# Fitting a helical minibinder to a Lentisphaera GST N-terminal domain

A surface that mixes exposed loop backbone, charged groups and a few hydrophobic side chains poses an awkward chemical problem: a binder has to cover the greasy parts without leaving polar groups buried and unpaired. The site here was of that kind, on a GST N-terminal domain-containing protein from Lentisphaera.

Target sequence: MLELKLYSSNGCPFCRKVTSFMSSNGIELDVEDPYSNRDAMSTFKKLTGKTQVPCLMINGKPMHESDDIINWLRGEFL

Starting minibinder, 73 residues: MKKKKKAKKKASKEQSRELRMFRRFLRSLKRSLKEKLNREDLRYLLEAIKEDYMEDFGFDEETVEEIIEEVLR

Structure prediction before any mutation:
């Protein structure tokens, strides 16, 4: 079973690049903003070791870099 | 003591473009999150992001802290 979650915050241009790609291609994922409160920030740092967004969690494994995320989504969903 | 800051920096010329992009990024985050985070939580976020960027880019810490204060005004 494939479990996907996108960590994305709208103030980040690279995040908007990923979410715009998703919207343009009808891809819908669970999306969470790890910058929305301190608890979310702390949890994200524990899970990934970083503060950077965007981050696609694939079965609990983080993938950073918007271009890598877009390429992965293209291969999986398109 | 209040200062009006323009987009001037103490960084070397090589770092100026990266610092300008970093400043824009933090301003965009503040604009996006100011209705969700109070000032203290927003500072916490920006300081955490600073730590990651300092490790990756070697920015002068004083300069980055000045940018954070400017954004938080």
């Amino acid at each position: 079973m494939l479990e996907l979650k996108l960590y994305s915050s709208n103030g980040c241009p690279f995040c908007r690049k990923v979410t715009s790609f998703m919207s343009s291609n009808g891809i819908e994922l669970d999306v969470e903003d790890p910058y929305s409160n301190r608890d979310a920030m702390s949890t994200f740092k524990k899970l990934t070791g970083k503060t950077q967004v965007p981050c696609l969690m694939i079965n609990g494994k983080p993938m950073h870099e918007s271009d890598d995320i877009i390429n992965w989504l293209r291969g999986e969903f398109l | 003591m209040k200062k009006k800051k323009k987009a001037k920096k103490k960084a070397s010329k090589e770092q100026s473009r990266e610092l300008r992009m970093f400043r824009r990024f933090l301003r965009s985050l503040k604009r996006s999150l100011k209705e969700k985070l109070n000032r203290e939580d927003l500072r916490y976020l920006l300081e955490a992001i600073k730590e990651d960027y300092m490790e990756d880019f070697g920015f002068d810490e004083e300069t980055v802290e000045e940018i954070i204060e400017e954004v938080l005004r």

All structures and outcomes below came from structure prediction, so real binding may differ.

At the start, the binder's first helix lay against target Gly11, Cys12, Pro13 and Tyr35. Its second helix also met Tyr35, along with target Arg38, Met41, Lys45, Thr51 and Gln52. Each step was made on the best design so far and compared with it, and mutations were carried forward only where stated.

## Around target Met41 and Thr51

Step 1 combined L45I and A48M, and the modelled interaction got stronger. Binder Ile45 covered target Tyr35 and Met41, as leucine had. Binder Ala48 had only grazed target Thr51, whereas methionine reached Met41, Lys45 and Thr51. Its long, flexible chain plausibly filled empty space, although neither mutation was tested alone. Both were kept.

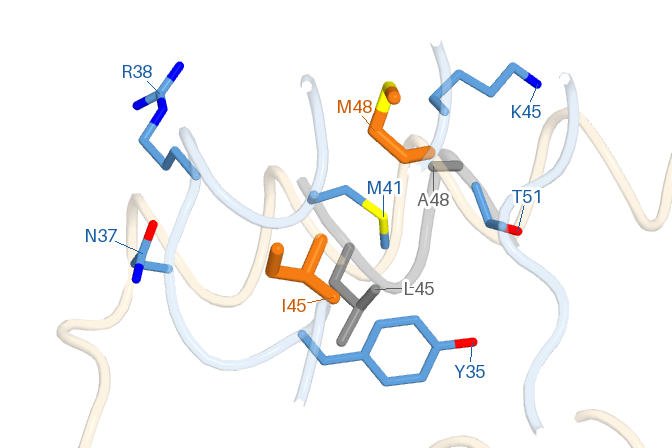
L45I and A48M near target Tyr35, Met41, Lys45 and Thr51, with old side chains gray, new ones orange and target residues blue. Only one of the repeated predictions is pictured each time, with dashes for its possible hydrogen bonds; the text goes by what most predictions agree on, which may be fewer bonds.

In step 2, S28N, M48L and R73A were predicted to weaken binding greatly. Binder Asn28 lost serine's hydrogen bond to the target Gly11 backbone, and Leu48 retained only target Met41 of methionine's partners. Binder position 73 had no lasting contact in either form, so the other two mutations were likelier causes.

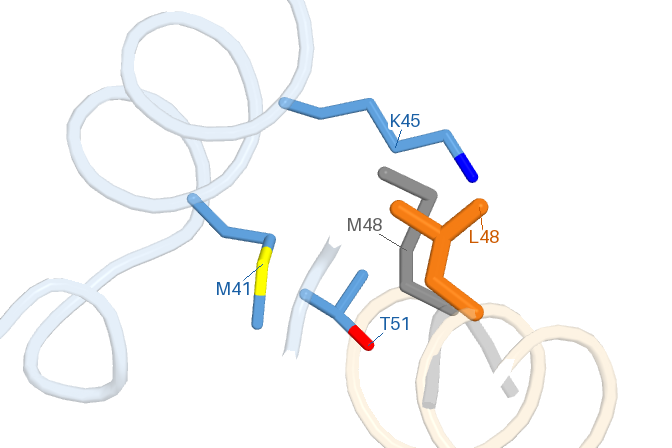
M48L beside target Met41, Lys45 and Thr51.

Step 3 introduced L29W and D52W, and the result was expected to be a much weaker binder. Binder Asp52 had formed a salt bridge with target Lys45 and hydrogen bonds with Thr51; tryptophan lay against target Cys12, Phe14, Gln52 and Val53 instead. Binder Trp29 bonded to the target Tyr35 backbone, but the pose shifted and the hydrogen bonds to target Gly11 disappeared. The two large rings probably did not fit the original arrangement.

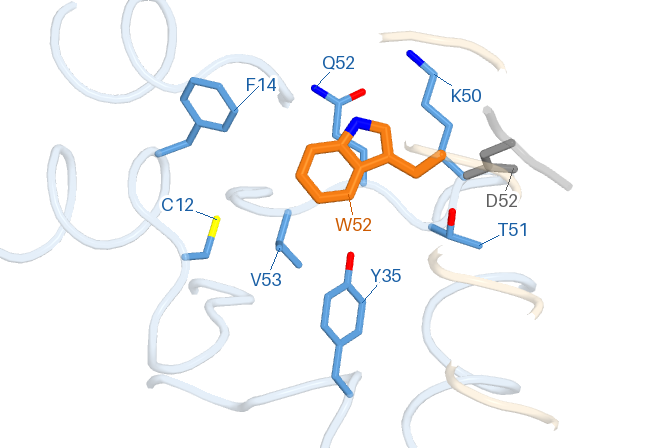
D52W among target Cys12, Phe14, Thr51, Gln52 and Val53.

## The target's Gly11 loop and Tyr35

With S32Y and Y44F in step 4, predicted binding was essentially unchanged. Binder Tyr32 traded serine's hydrogen bond to target Gly11 for packing against Asn10 and Gly11. Binder Phe44 stayed on target Arg38 but gave up the Met41 contact and a hydrogen bond to Ser42. The effects may have been small or may have cancelled, and neither mutation was kept.

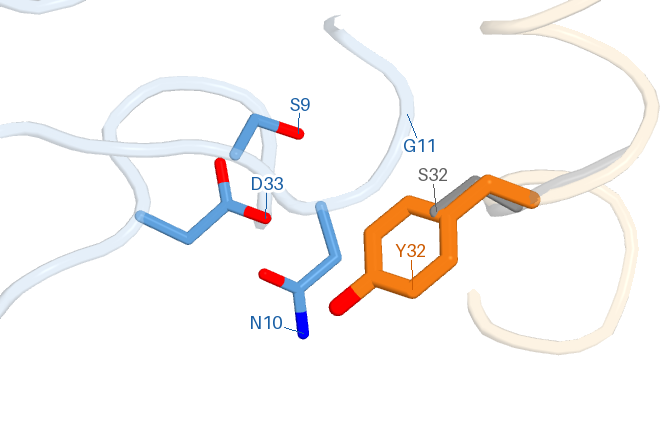
S32Y next to target Asn10 and Gly11.

Step 5, F25I with L29S, weakened the modelled interaction. Binder Leu29 had rested on target Gly11 and Tyr35, while the small, polar serine hardly reached Ser9 and Tyr35. Binder position 25 switched from target Cys12 to Tyr35. Less hydrophobic bulk beneath the first helix may have loosened its hold on the loop.

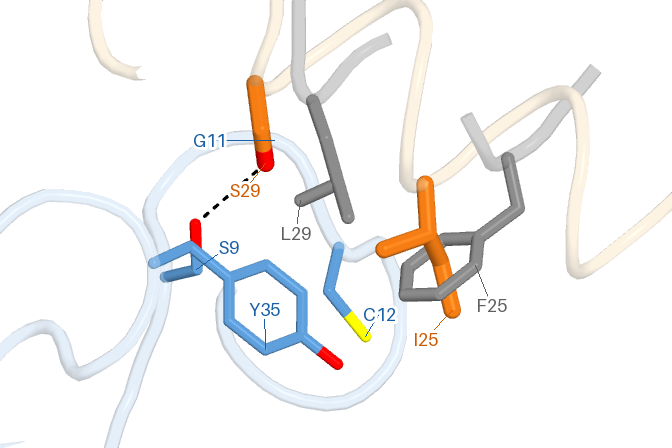
L29S and F25I with target Ser9, Gly11, Cys12 and Tyr35.

F25S and Y44Q, in step 6, were predicted to weaken binding severely. Binder Phe25 had covered target Cys12, and binder Tyr44 had engaged target Arg38, Met41 and Ser42. The variant could not be placed reliably, so its contacts were unknown, but losing an aromatic surface from each helix was a plausible cause.

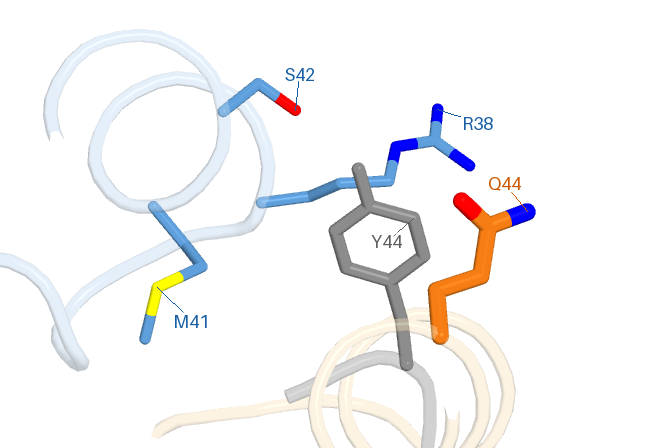
Y44Q with target Arg38, Met41 and Ser42.

Step 7 paired F25L with I49Q, and the modelled interaction became far weaker. Binder Leu25 still touched target Cys12. Binder Ile49, however, had sat against target Tyr35 and Met41, and glutamine only brushed Tyr35. An amide probably suited this hydrophobic patch poorly, though the lost ring at position 25 may also have mattered.

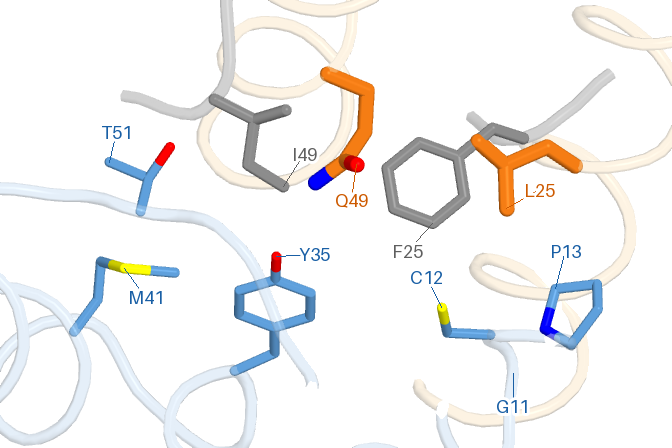
F25L and I49Q near target Cys12, Tyr35 and Met41.

Step 8 brought K2A, S32Y and L33Y, giving what was expected to be a stronger binder. Binder Leu33 had simply leaned on target Tyr35; tyrosine preserved that contact and added hydrogen bonds to target Ser9 and Asp33. Binder Tyr32 lost serine's backbone bond but covered target Asn10 and Gly11 and hydrogen-bonded to Asn10. Binder position 2 stayed out of contact. Rings tipped with hydroxyls seemed well matched to this partly polar surface, and all three mutations were carried forward.

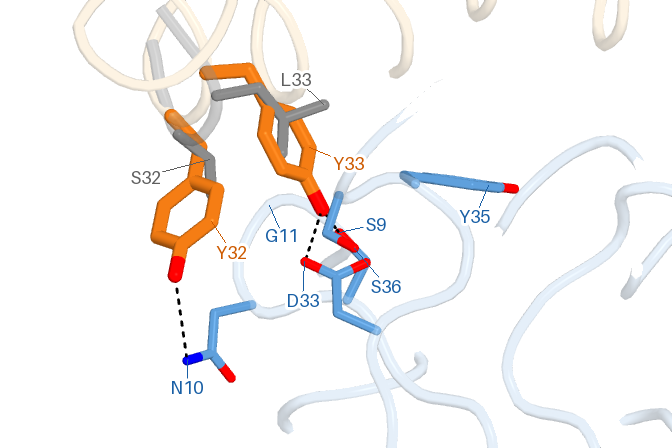
L33Y and S32Y facing target Ser9, Asn10, Gly11, Asp33 and Tyr35.

## The target's Thr51 loop and Arg38

In step 9, L37I and D52E were predicted to weaken binding. Binder position 37 only skimmed the target before and after. Binder Glu52 maintained aspartate's hydrogen bonds to target Thr51 but lost the salt bridge to Lys45. The charge was the same, so the extra methylene may have positioned the carboxylate less well.

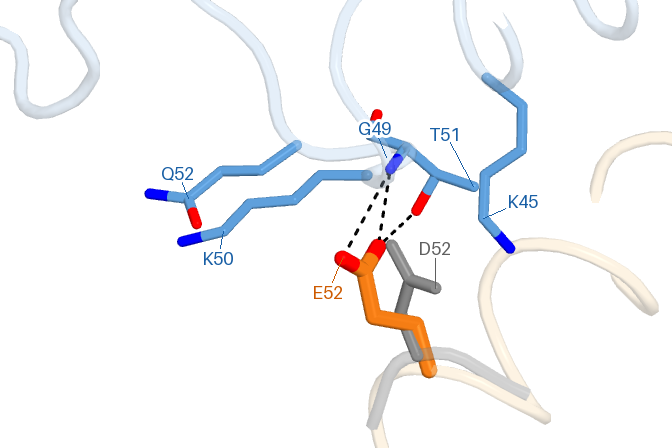
D52E beside target Lys45, Lys50 and Thr51.

Step 10, R24S with Y44F, left the modelled interaction about as strong as before. Binder position 24 had no stable contact either way, and Phe44 again held target Arg38 while releasing Met41. Together with step 4, this suggested that the hydroxyl of binder Tyr44 contributed little. The pair was not kept.

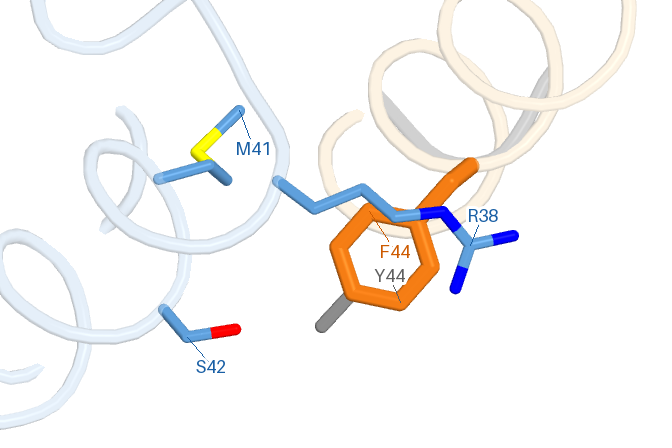
Y44F near target Arg38, Met41 and Ser42.

## Both binder helices across the site

After L29I, Y33F and I45A in step 11, the design was expected to be a far weaker binder. All three original binder residues had touched target Tyr35, and no trustworthy pose emerged for their replacements. Phenylalanine lacks the hydroxyl for bonding to target Ser9 and Asp33, isoleucine branches closer to the backbone than leucine, and alanine offers little packing surface. Any of these could have contributed.

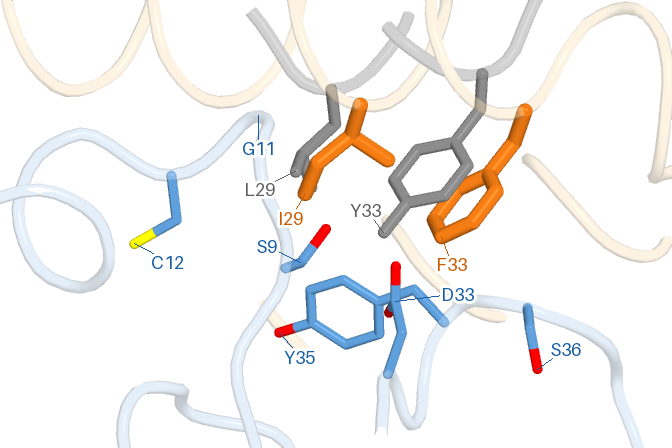
Y33F and L29I with target Ser9, Gly11, Asp33 and Tyr35.

The modelled interaction also got much weaker in step 12, with Y32H, Y44H and M48S.

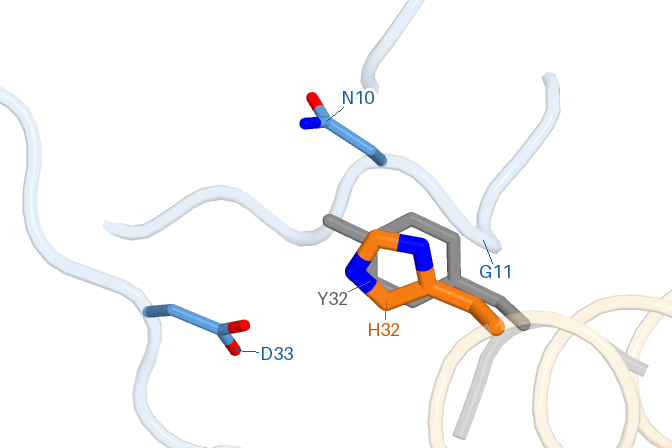
Y32H beside target Asn10, Gly11 and Asp33.

Step 13 tried Y32M and I45Q, which were predicted to weaken binding sharply. Binder Met32 covered target Asn10 and Gly11 without tyrosine's hydrogen bond. Binder Gln45 retained isoleucine's partners and even added hydrogen bonds to the backbone of target Tyr35 and Asn37. Those bonds may not have repaid the cost of taking an amide out of water, and binder Leu29 also lost contact with target Gly11.

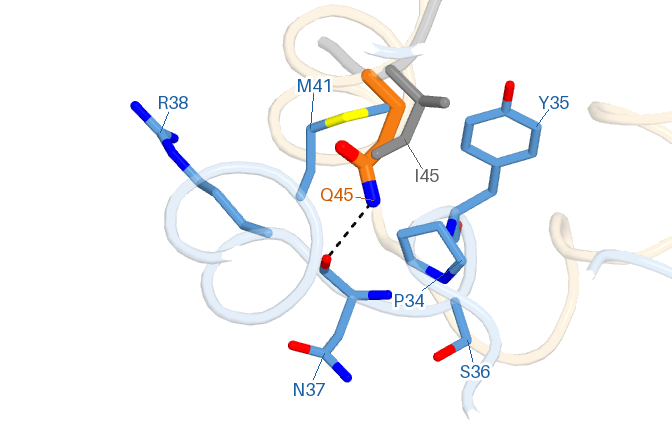
I45Q among target Tyr35, Asn37 and Met41.

Y33F and D52E came together in step 14, and the modelled interaction was far weaker. There was no dependable pose to inspect. Both mutations look conservative, but one removed the binder hydroxyl that had reached target Ser9 and Asp33, and the other lengthened the acid that had held target Thr51. Disturbing a polar anchor on each helix may have been too much.

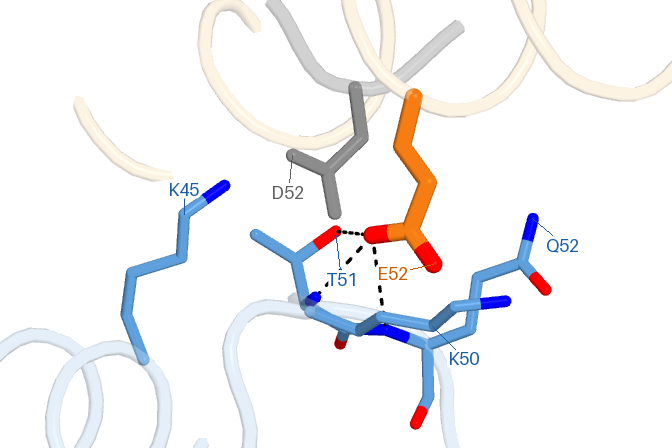
D52E with target Lys45, Lys50, Thr51 and Gln52.

Step 15 combined L29A with D52E and was expected to give a much weaker binder. Again the placement was too uncertain to read contacts from. Alanine presumably could not span target Gly11 and Tyr35 as binder Leu29 had. Every variant containing D52E had fared worse, which cast suspicion on it, although it was never tested alone.

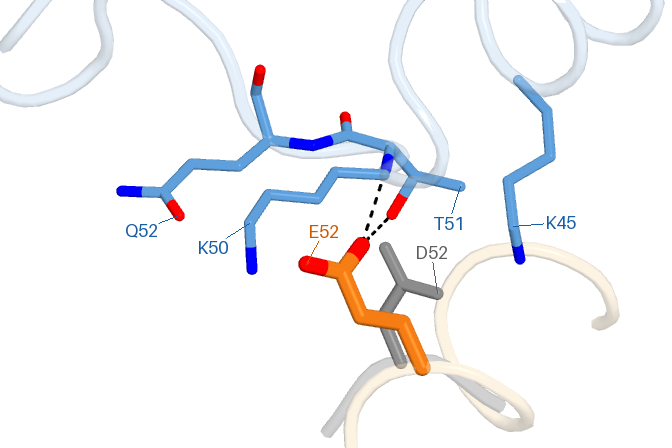
D52E and nearby target residues Lys45, Thr51 and Gln52.

In step 16, S28L and Y33K weakened the modelled interaction considerably. Binder Leu28 could not reproduce serine's hydrogen bond to target Gly11 and made only glancing contact. Binder Lys33 stayed on target Tyr35 and formed a salt bridge with target Asp33, but tyrosine's bond to Ser9 was gone, as was the bond from binder Tyr32 to target Asn10. The new charge pair apparently could not replace that network.

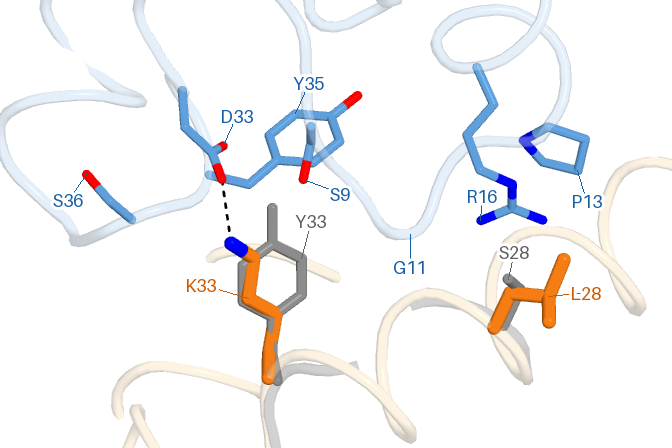
Y33K and S28L near target Ser9, Gly11, Pro13, Asp33 and Tyr35.

## The binder's periphery and contact face

Step 17 made R24S and F59L, and the pair was predicted to strengthen binding. Neither binder position held a steady target contact before or after. Elsewhere, binder Phe25, Ile49 and Asp52 gained contact with target Pro13, Thr51 and Gln52, respectively, while some packing on target Arg38 and Lys45 and the Lys45 salt bridge were lost. The contacts did not clearly explain the gain, though the helices may have settled differently. Both mutations were kept.

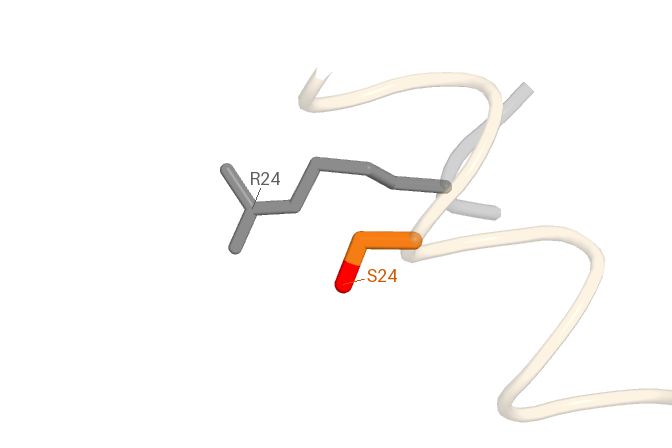
R24S, with no target residue close enough to be drawn.

With L29F and E40K in step 18, the modelled interaction got much weaker. Binder Phe29 touched target Tyr35 but no longer Gly11, and binder Phe25 and Ser28 lost their hold on target Gly11 through Pro13, as if the larger ring had pushed the helix away. Binder Lys40 lost the backbone hydrogen bond that glutamate had made to target Arg38, and its positive charge may have been unfavorable near that arginine.

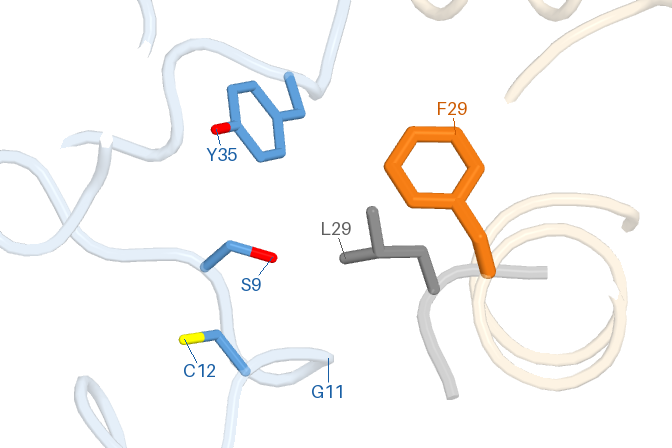
L29F with target Ser9, Gly11, Cys12 and Tyr35.

## The complete interface

The best design overall came from step 17 and carried K2A, R24S, S32Y, L33Y, L45I, A48M and F59L. It was expected to be a much stronger binder than the starting design, and its interface was predicted with confidence.

Final sequence: MAKKKKAKKKASKEQSRELRMFRSFLRSLKRYYKEKLNREDLRYILEMIKEDYMEDFGLDEETVEEIIEEVLR

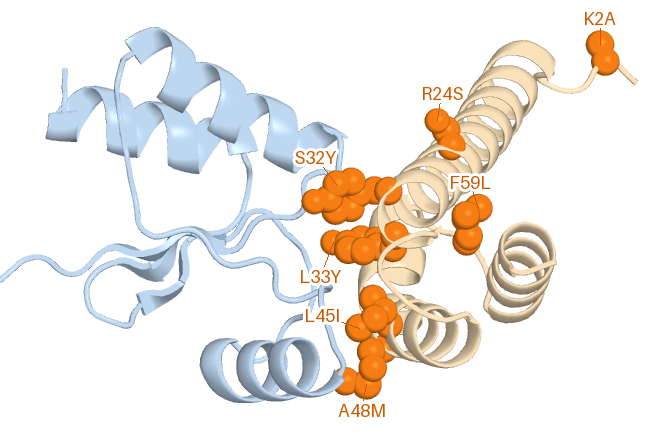
The final complex, with the target pale blue, the binder pale orange and side chains that differ from the start as orange spheres.

The predictions favored a hydrophobic center with precisely placed hydrogen bonds around it, although the paired and triple mutations make each position's role an inference. In the center, binder Leu29, Ile45 and Ile49 surrounded target Tyr35, with binder Met48 reaching target Met41. On the first helix, the favored binder residues were Phe25 over target Cys12 to Phe14, a small Ser28 bonding to the target Gly11 backbone, Tyr32 against target Asn10, and Tyr33 bonding to target Ser9 and Asp33.

On the second helix, the predictions favored tyrosine or phenylalanine at binder position 44 against target Arg38, and the short acid Asp52 at target Thr51, whose hydrogen bonds persisted after the Lys45 salt bridge had gone. Binder Glu40 and Asp41 also held target Arg38, and binder Tyr53 and Asp56 met target Gln52, though of these four only Glu40 was varied.

The predictions disfavored variants with small or polar residues in the hydrophobic center, large rings at binder positions 29 or 52, a longer acid at 52, or replacements for binder Phe25, Ser28 and Tyr33.